Editing a minibinder against a rubrerythrin diiron-binding domain

The target was the rubrerythrin diiron-binding domain-containing protein from a Thermoprotei archaeon.

Target sequence: MPHTIADILKAAIGLEKKMSEFYRKFAEVVPAHRVLLLRFSSDEIRHAEILTQLIEEAGSAILNQPAPRAVEEALSRAREDGHRLVRVVDSLRRGGRVEREVLYQVMIANEECSMEFYRALHGSLSPEGKRALLKILEEEYEHLEAARRLRTRIQGL

Starting binder sequence: VTFEDLSDDEKRRARFLVRILARDDSDDGSSSDDEVVDIAFTVLEYFNPDGEVTADDVAALLAAL

Every structure and outcome here was computed, so each judgment reflects a predicted interface rather than a measured affinity.

In round 1, the verdict on L21A/D38N was greatly reduced predicted binding. Binder L21, in helix 1, had rested against target H122, L134 and L137, whereas binder D38, in helix 2, had no lasting contact. The edited binder could not be placed reliably on the target. Shortening leucine to alanine probably left a hydrophobic patch uncovered, although the edits were not tested apart. The starting sequence remained the working design.

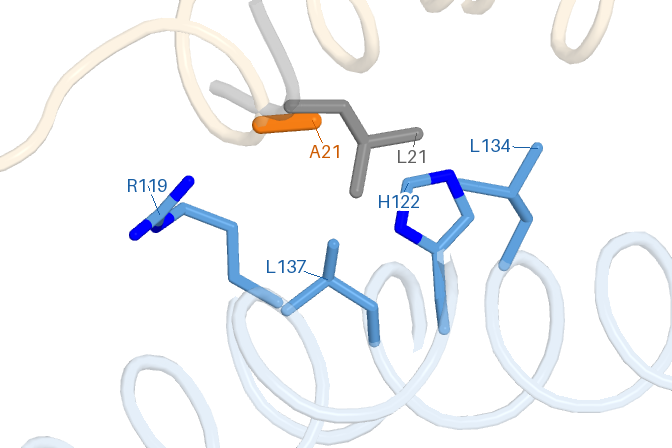
L21A is shown with target R119, H122, L134 and L137, with the old side chain gray, the new one orange and target residues blue. Only one of the repeated predictions is pictured each time, with dashes for its possible hydrogen bonds; only those that persist from model to model count as bonds in the text.

With D38W present in round 2, the binder's predicted hold on the target loosened. Neither aspartate nor tryptophan at this helix 2 position touched the target consistently, so the contacts did not explain the loss. The edit was dropped.

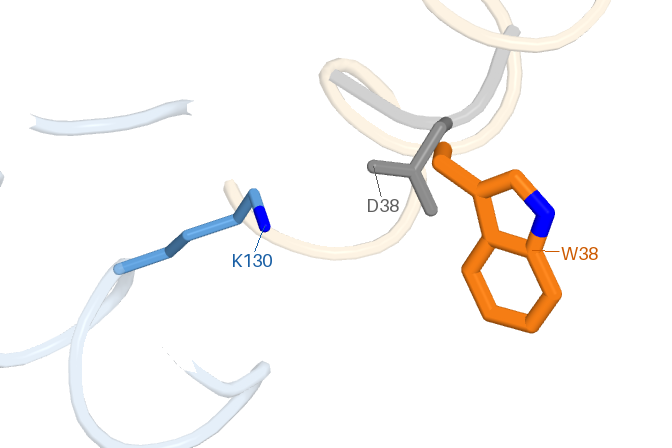
D38W is shown with target K130.

Round 3 tried L17R, and its computed effect on binding was strongly unfavorable. Binder L17, in helix 1, had lain against target L134 and E138; with arginine, no dependable bound arrangement emerged. A nearby glutamate can make arginine look attractive, but burying a long, charged side chain beside a leucine probably cost more than any salt bridge could repay. The binder kept L17.

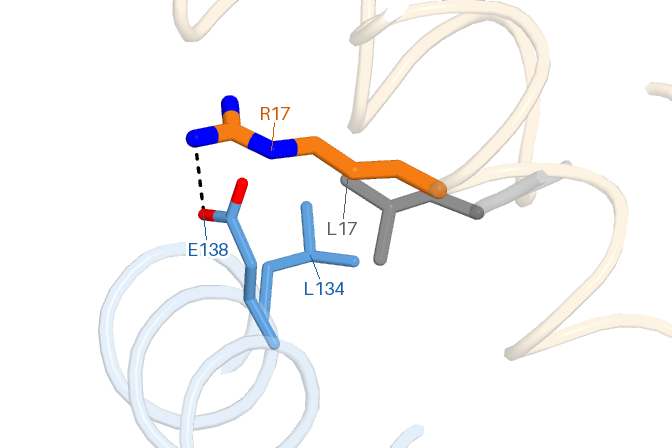
L17R is shown with target L134 and E138.

Introduced in round 4, L21F/E45R was a setback for predicted binding. Binder F21 kept the leucine's contacts with target H122, L134 and L137 and also reached R119. In helix 2, binder E45 had formed a salt bridge with target R131, which the new arginine only grazed. The lost charge pairing, the bulkier ring or both could have been responsible, and neither edit was kept.

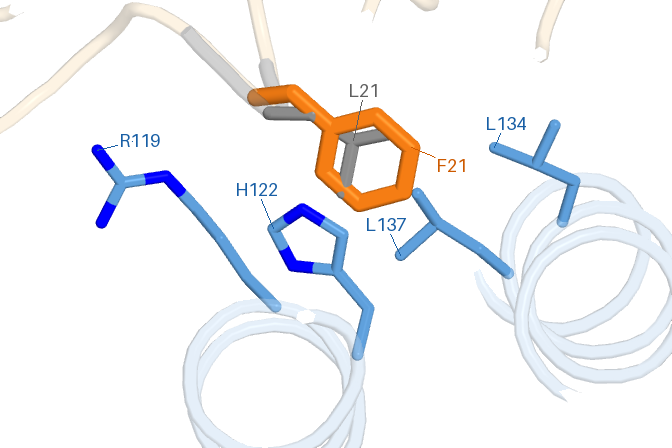
L21F is shown with target R119, H122, L134 and L137.

With D25A in place in round 5, the binder appeared roughly to match the working design in predicted binding. This loop position made no persistent target contact as either aspartate or alanine, which fitted the indifference to losing its charge. The binder retained D25.

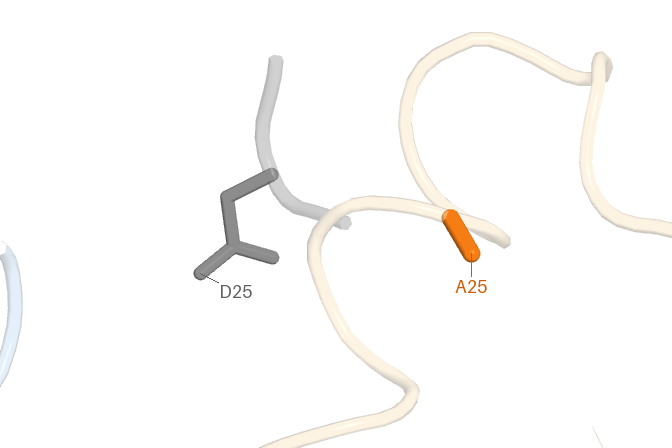
D25A is shown with the old binder laid onto the new pose and no target residue close enough to draw.

In round 6, T42E produced tighter predicted binding than the working design. Binder T42, in helix 2, had leaned on target K130. Glutamate preserved that contact, reached target L134 and hydrogen-bonded to target H122, suggesting that a longer side chain ending in an acceptor suited this site. Elsewhere, binder I20 settled against target R119 and binder R23 gained a salt bridge to target E116, while the bridge from binder E45 to target R131 disappeared. The benefit may therefore have included a wider adjustment of the interface. T42E joined the working design.

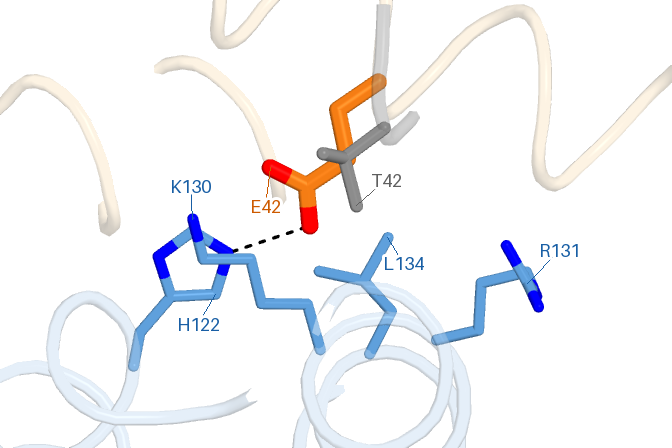
T42E is shown with target H122, K130, R131 and L134.

The verdict on E42R in round 7 was reduced predicted binding. Arginine gave up the hydrogen bond to target H122 and the packing against K130 and L134. It lay instead against target P127, with its positive charge near that of target R131. Binder V43 gained contact with target L134, but the missing bond and likely repulsion seemed to matter more. The binder kept E42.

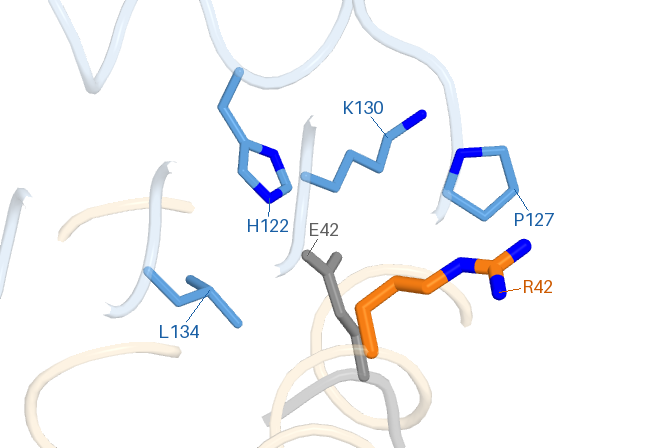
E42R is shown with target H122, P127, K130 and L134.

Once R13K was present in round 8, the binder's modelled hold tightened. At this helix 1 position, lysine packed against target E138 and formed a salt bridge with it, just as arginine had, while binder L17 lost its contact with that glutamate. The smaller charged group may have fitted more comfortably, but the contacts offered no clear explanation. R13K was carried forward with T42E.

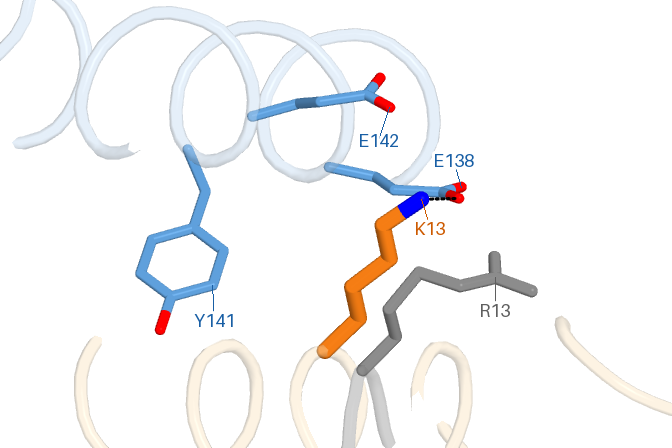
R13K is shown with target E138, Y141 and E142.

Round 9 tried I20V/Y46G, whose predicted effect on binding was highly unfavorable. Binder I20, in helix 1, had touched target M115 and R119. Binder Y46, in helix 2, had covered target L134, K135 and E138 and hydrogen-bonded to E138. After the edits, the binder's placement became uncertain. Glycine removes the whole side chain and tends to destabilize helices, but valine's shorter reach could also have contributed. Both edits were discarded.

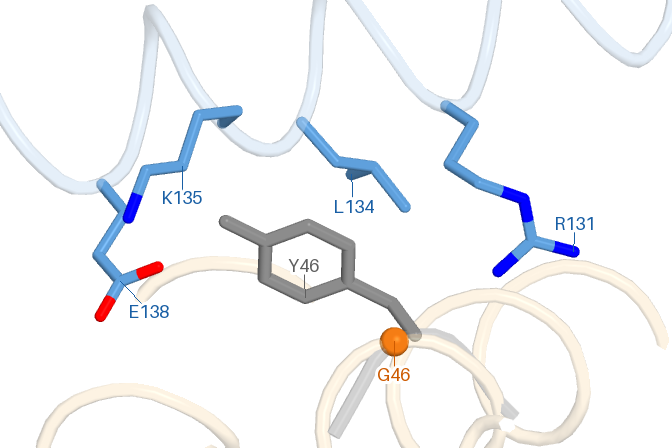
Y46G is shown with target R131, L134, K135 and E138.

Introduced in round 10, V43F was a major setback for computed binding. Binder V43, in helix 2, had only brushed target L134, yet phenylalanine left no trustworthy model of the complex. The ring may have crowded the interface or the binder's own helices, since light contact need not mean spare room. The valine stayed.

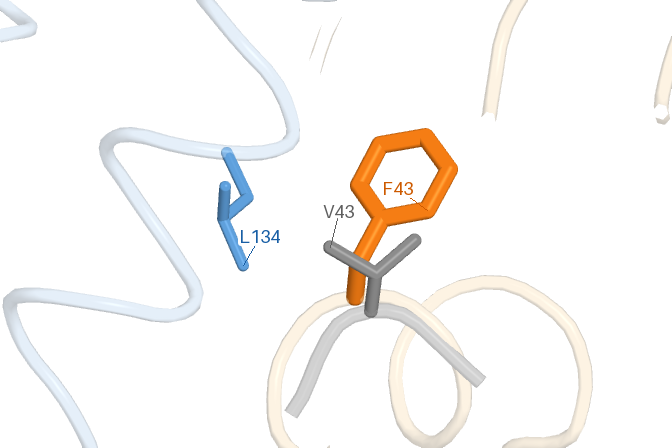
V43F is shown with target L134.

With R12Y in place in round 11, the binder was predicted to underperform the working design. Binder R12, in helix 1, had formed a salt bridge with target E145. Tyrosine exchanged it for packing and a hydrogen bond with target Y141, and binder K13 picked up contact with target E142. The charge pair was apparently worth more on this acidic stretch of the target, and the edit was dropped.

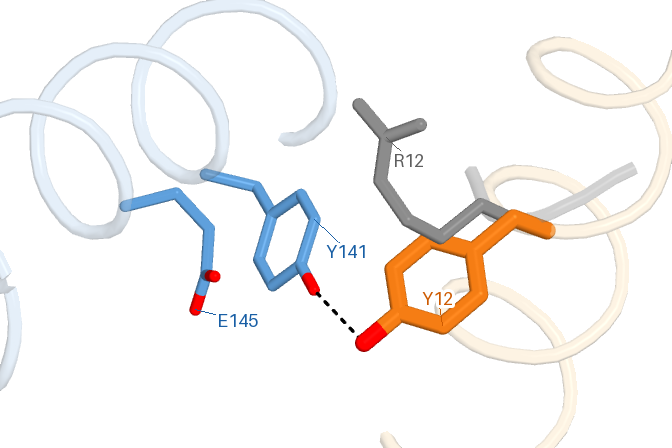
R12Y is shown with target Y141 and E145.

In round 12, Y46E produced far looser predicted binding than the working design. The binder's tyrosine had spread over target L134, K135 and E138, hydrogen-bonding to the last, whereas glutamate yielded no reliable docking. It lacks the broad aromatic face and could have repelled target E138. This single edit implicated the tyrosine more directly than round 9 had, and binder Y46 was retained.

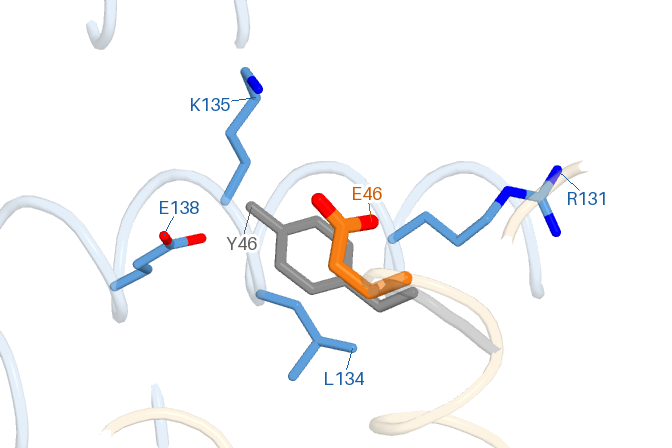
Y46E is shown with target R131, L134, K135 and E138.

The verdict on D24Q in round 13 was essentially unchanged predicted binding. Neither side chain at this binder loop position engaged the target steadily. Binder K13 again gained contact with target E142, without evident benefit, and the working design stayed as it was.

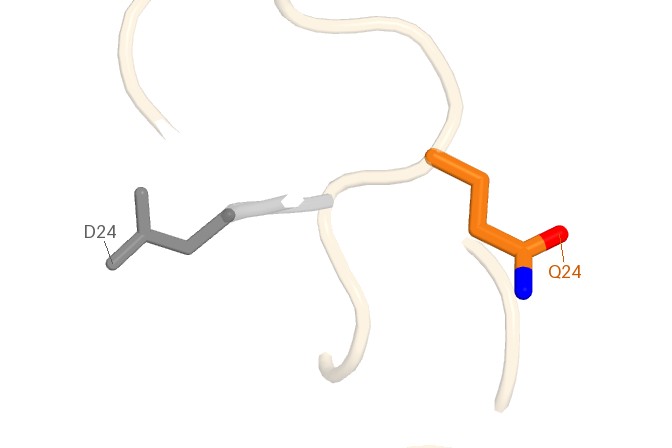
D24Q is shown with the old binder laid onto the new pose and no target residue near enough to draw.

With F47Q present in round 14, the binder's expected hold loosened. Both residues at this helix 2 position only skimmed target E138. Binder K13, however, lost its salt bridge to target E138 while gaining contact with E142. The phenylalanine may thus have helped indirectly, by supporting the geometry of that charge pair, and it was kept.

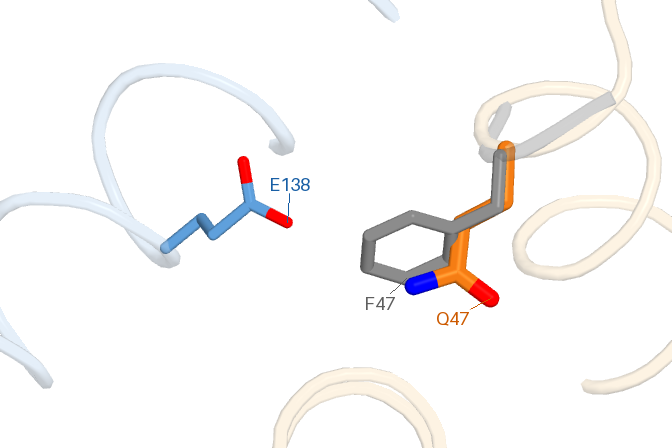
F47Q is shown with target E138.

Round 15 tried L21H, and its modelled effect on binding was sharply unfavorable. Binder L21 by then sat against target R119 and H122; with histidine, no convincing complex was found. A polar ring was probably a poor substitute for a flexible hydrophobic side chain. That reading also fitted the paired edits, in which a defined complex survived with phenylalanine here but not with alanine. The leucine stayed.

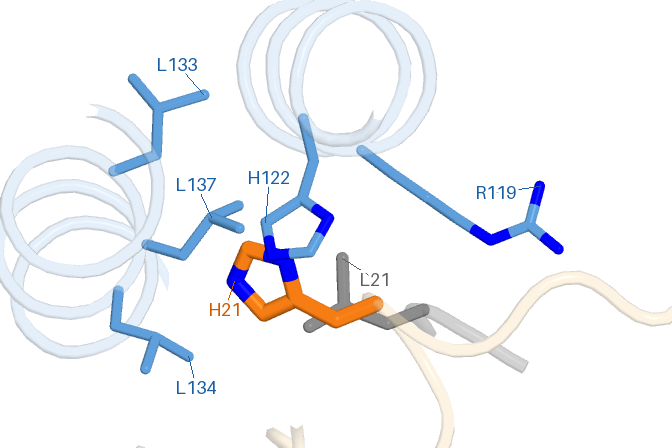
L21H is shown with target R119, H122, L133, L134 and L137.

Introduced in round 16, I20L/D24K was an improvement for predicted binding. Binder I20 had contacted target M115 and R119, whereas leucine met R119 and L137. In the loop, binder K24 lightly touched target R119, where aspartate had made no stable contact. Binder K13 also gained packing against target Y141 and E142. Leucine's different branching may have suited the hydrophobic surface, but neither edit was tried alone, so the credit belonged to the pair. Both entered the working design.

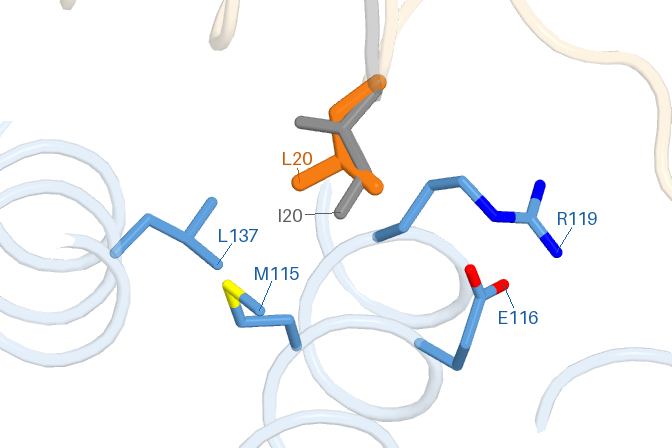
I20L is shown with target M115, E116, R119 and L137.

With E52V in place in round 17, the binder appeared about level with the working design in computed binding. This loop position had no regular contact with the target before or after, so exchanging a charge for a hydrophobic group presumably left the interface undisturbed. The edit was not adopted.

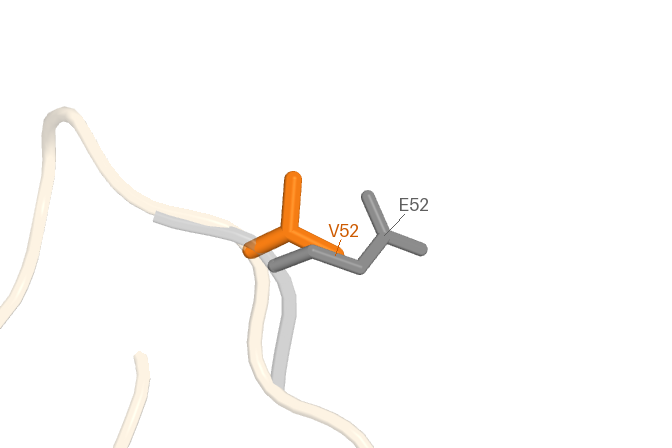
E52V is shown with no target residue close enough to draw.

In round 18, V36T produced predicted binding about equivalent to that of the working design. Threonine resembles valine in shape, and neither made sustained contact with the target from this helix 2 position. The binder kept V36.

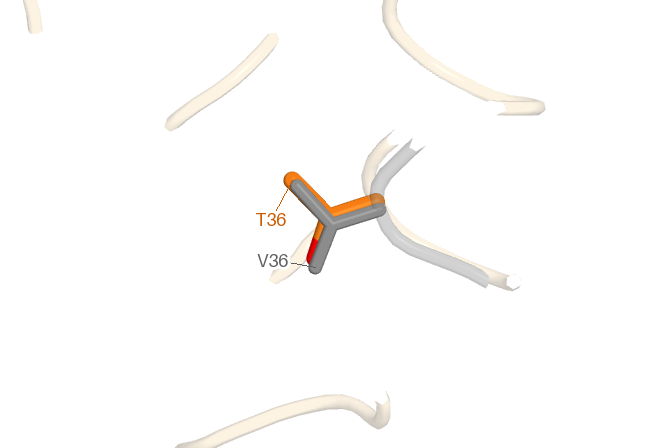
V36T is shown with no target residue near enough to draw.

The best design overall carried R13K/I20L/D24K/T42E. It was predicted to bind far better than the starting binder, and its interface was modelled with confidence.

Final binder sequence: VTFEDLSDDEKRKARFLVRLLARKDSDDGSSSDDEVVDIAFEVLEYFNPDGEVTADDVAALLAAL

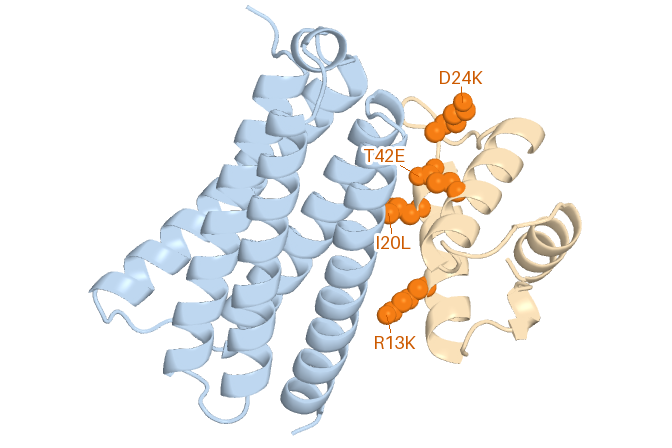
The whole final complex is shown with the target pale blue, the binder pale orange and the side chains that differ from the start as orange spheres.

The predictions favored a hydrophobic face on binder helix 1, with F16 against target M115 and Y141, and binder L17, L20 and L21 spread across target R119, H122, L134 and L137. On helix 2 they favored tyrosine at binder position 46, covering target L134 and K135 and hydrogen-bonding to E138, with a compact valine at binder position 43 and phenylalanine at 47.

Around that core, they favored complementary polar groups. Glutamate at binder position 42 hydrogen-bonded to target H122 beside K130, and lysine at binder position 13 formed salt bridges with target E138 and E142. Arginine was preferred to tyrosine at binder position 12, although its bridge to target E145 was not among the final contacts. In the final loop, binder R23 paired with target E116 and binder D25 with target R119, but the former was never edited and the latter had seemed dispensable in the starting design.

The predictions argued against putting charged or polar side chains in place of binder L17, L21, Y46 or F47, bulky rings at binder positions 38 and 43, and arginine at 42. The isolated edits at binder positions 24, 36 and 52 made little predicted difference.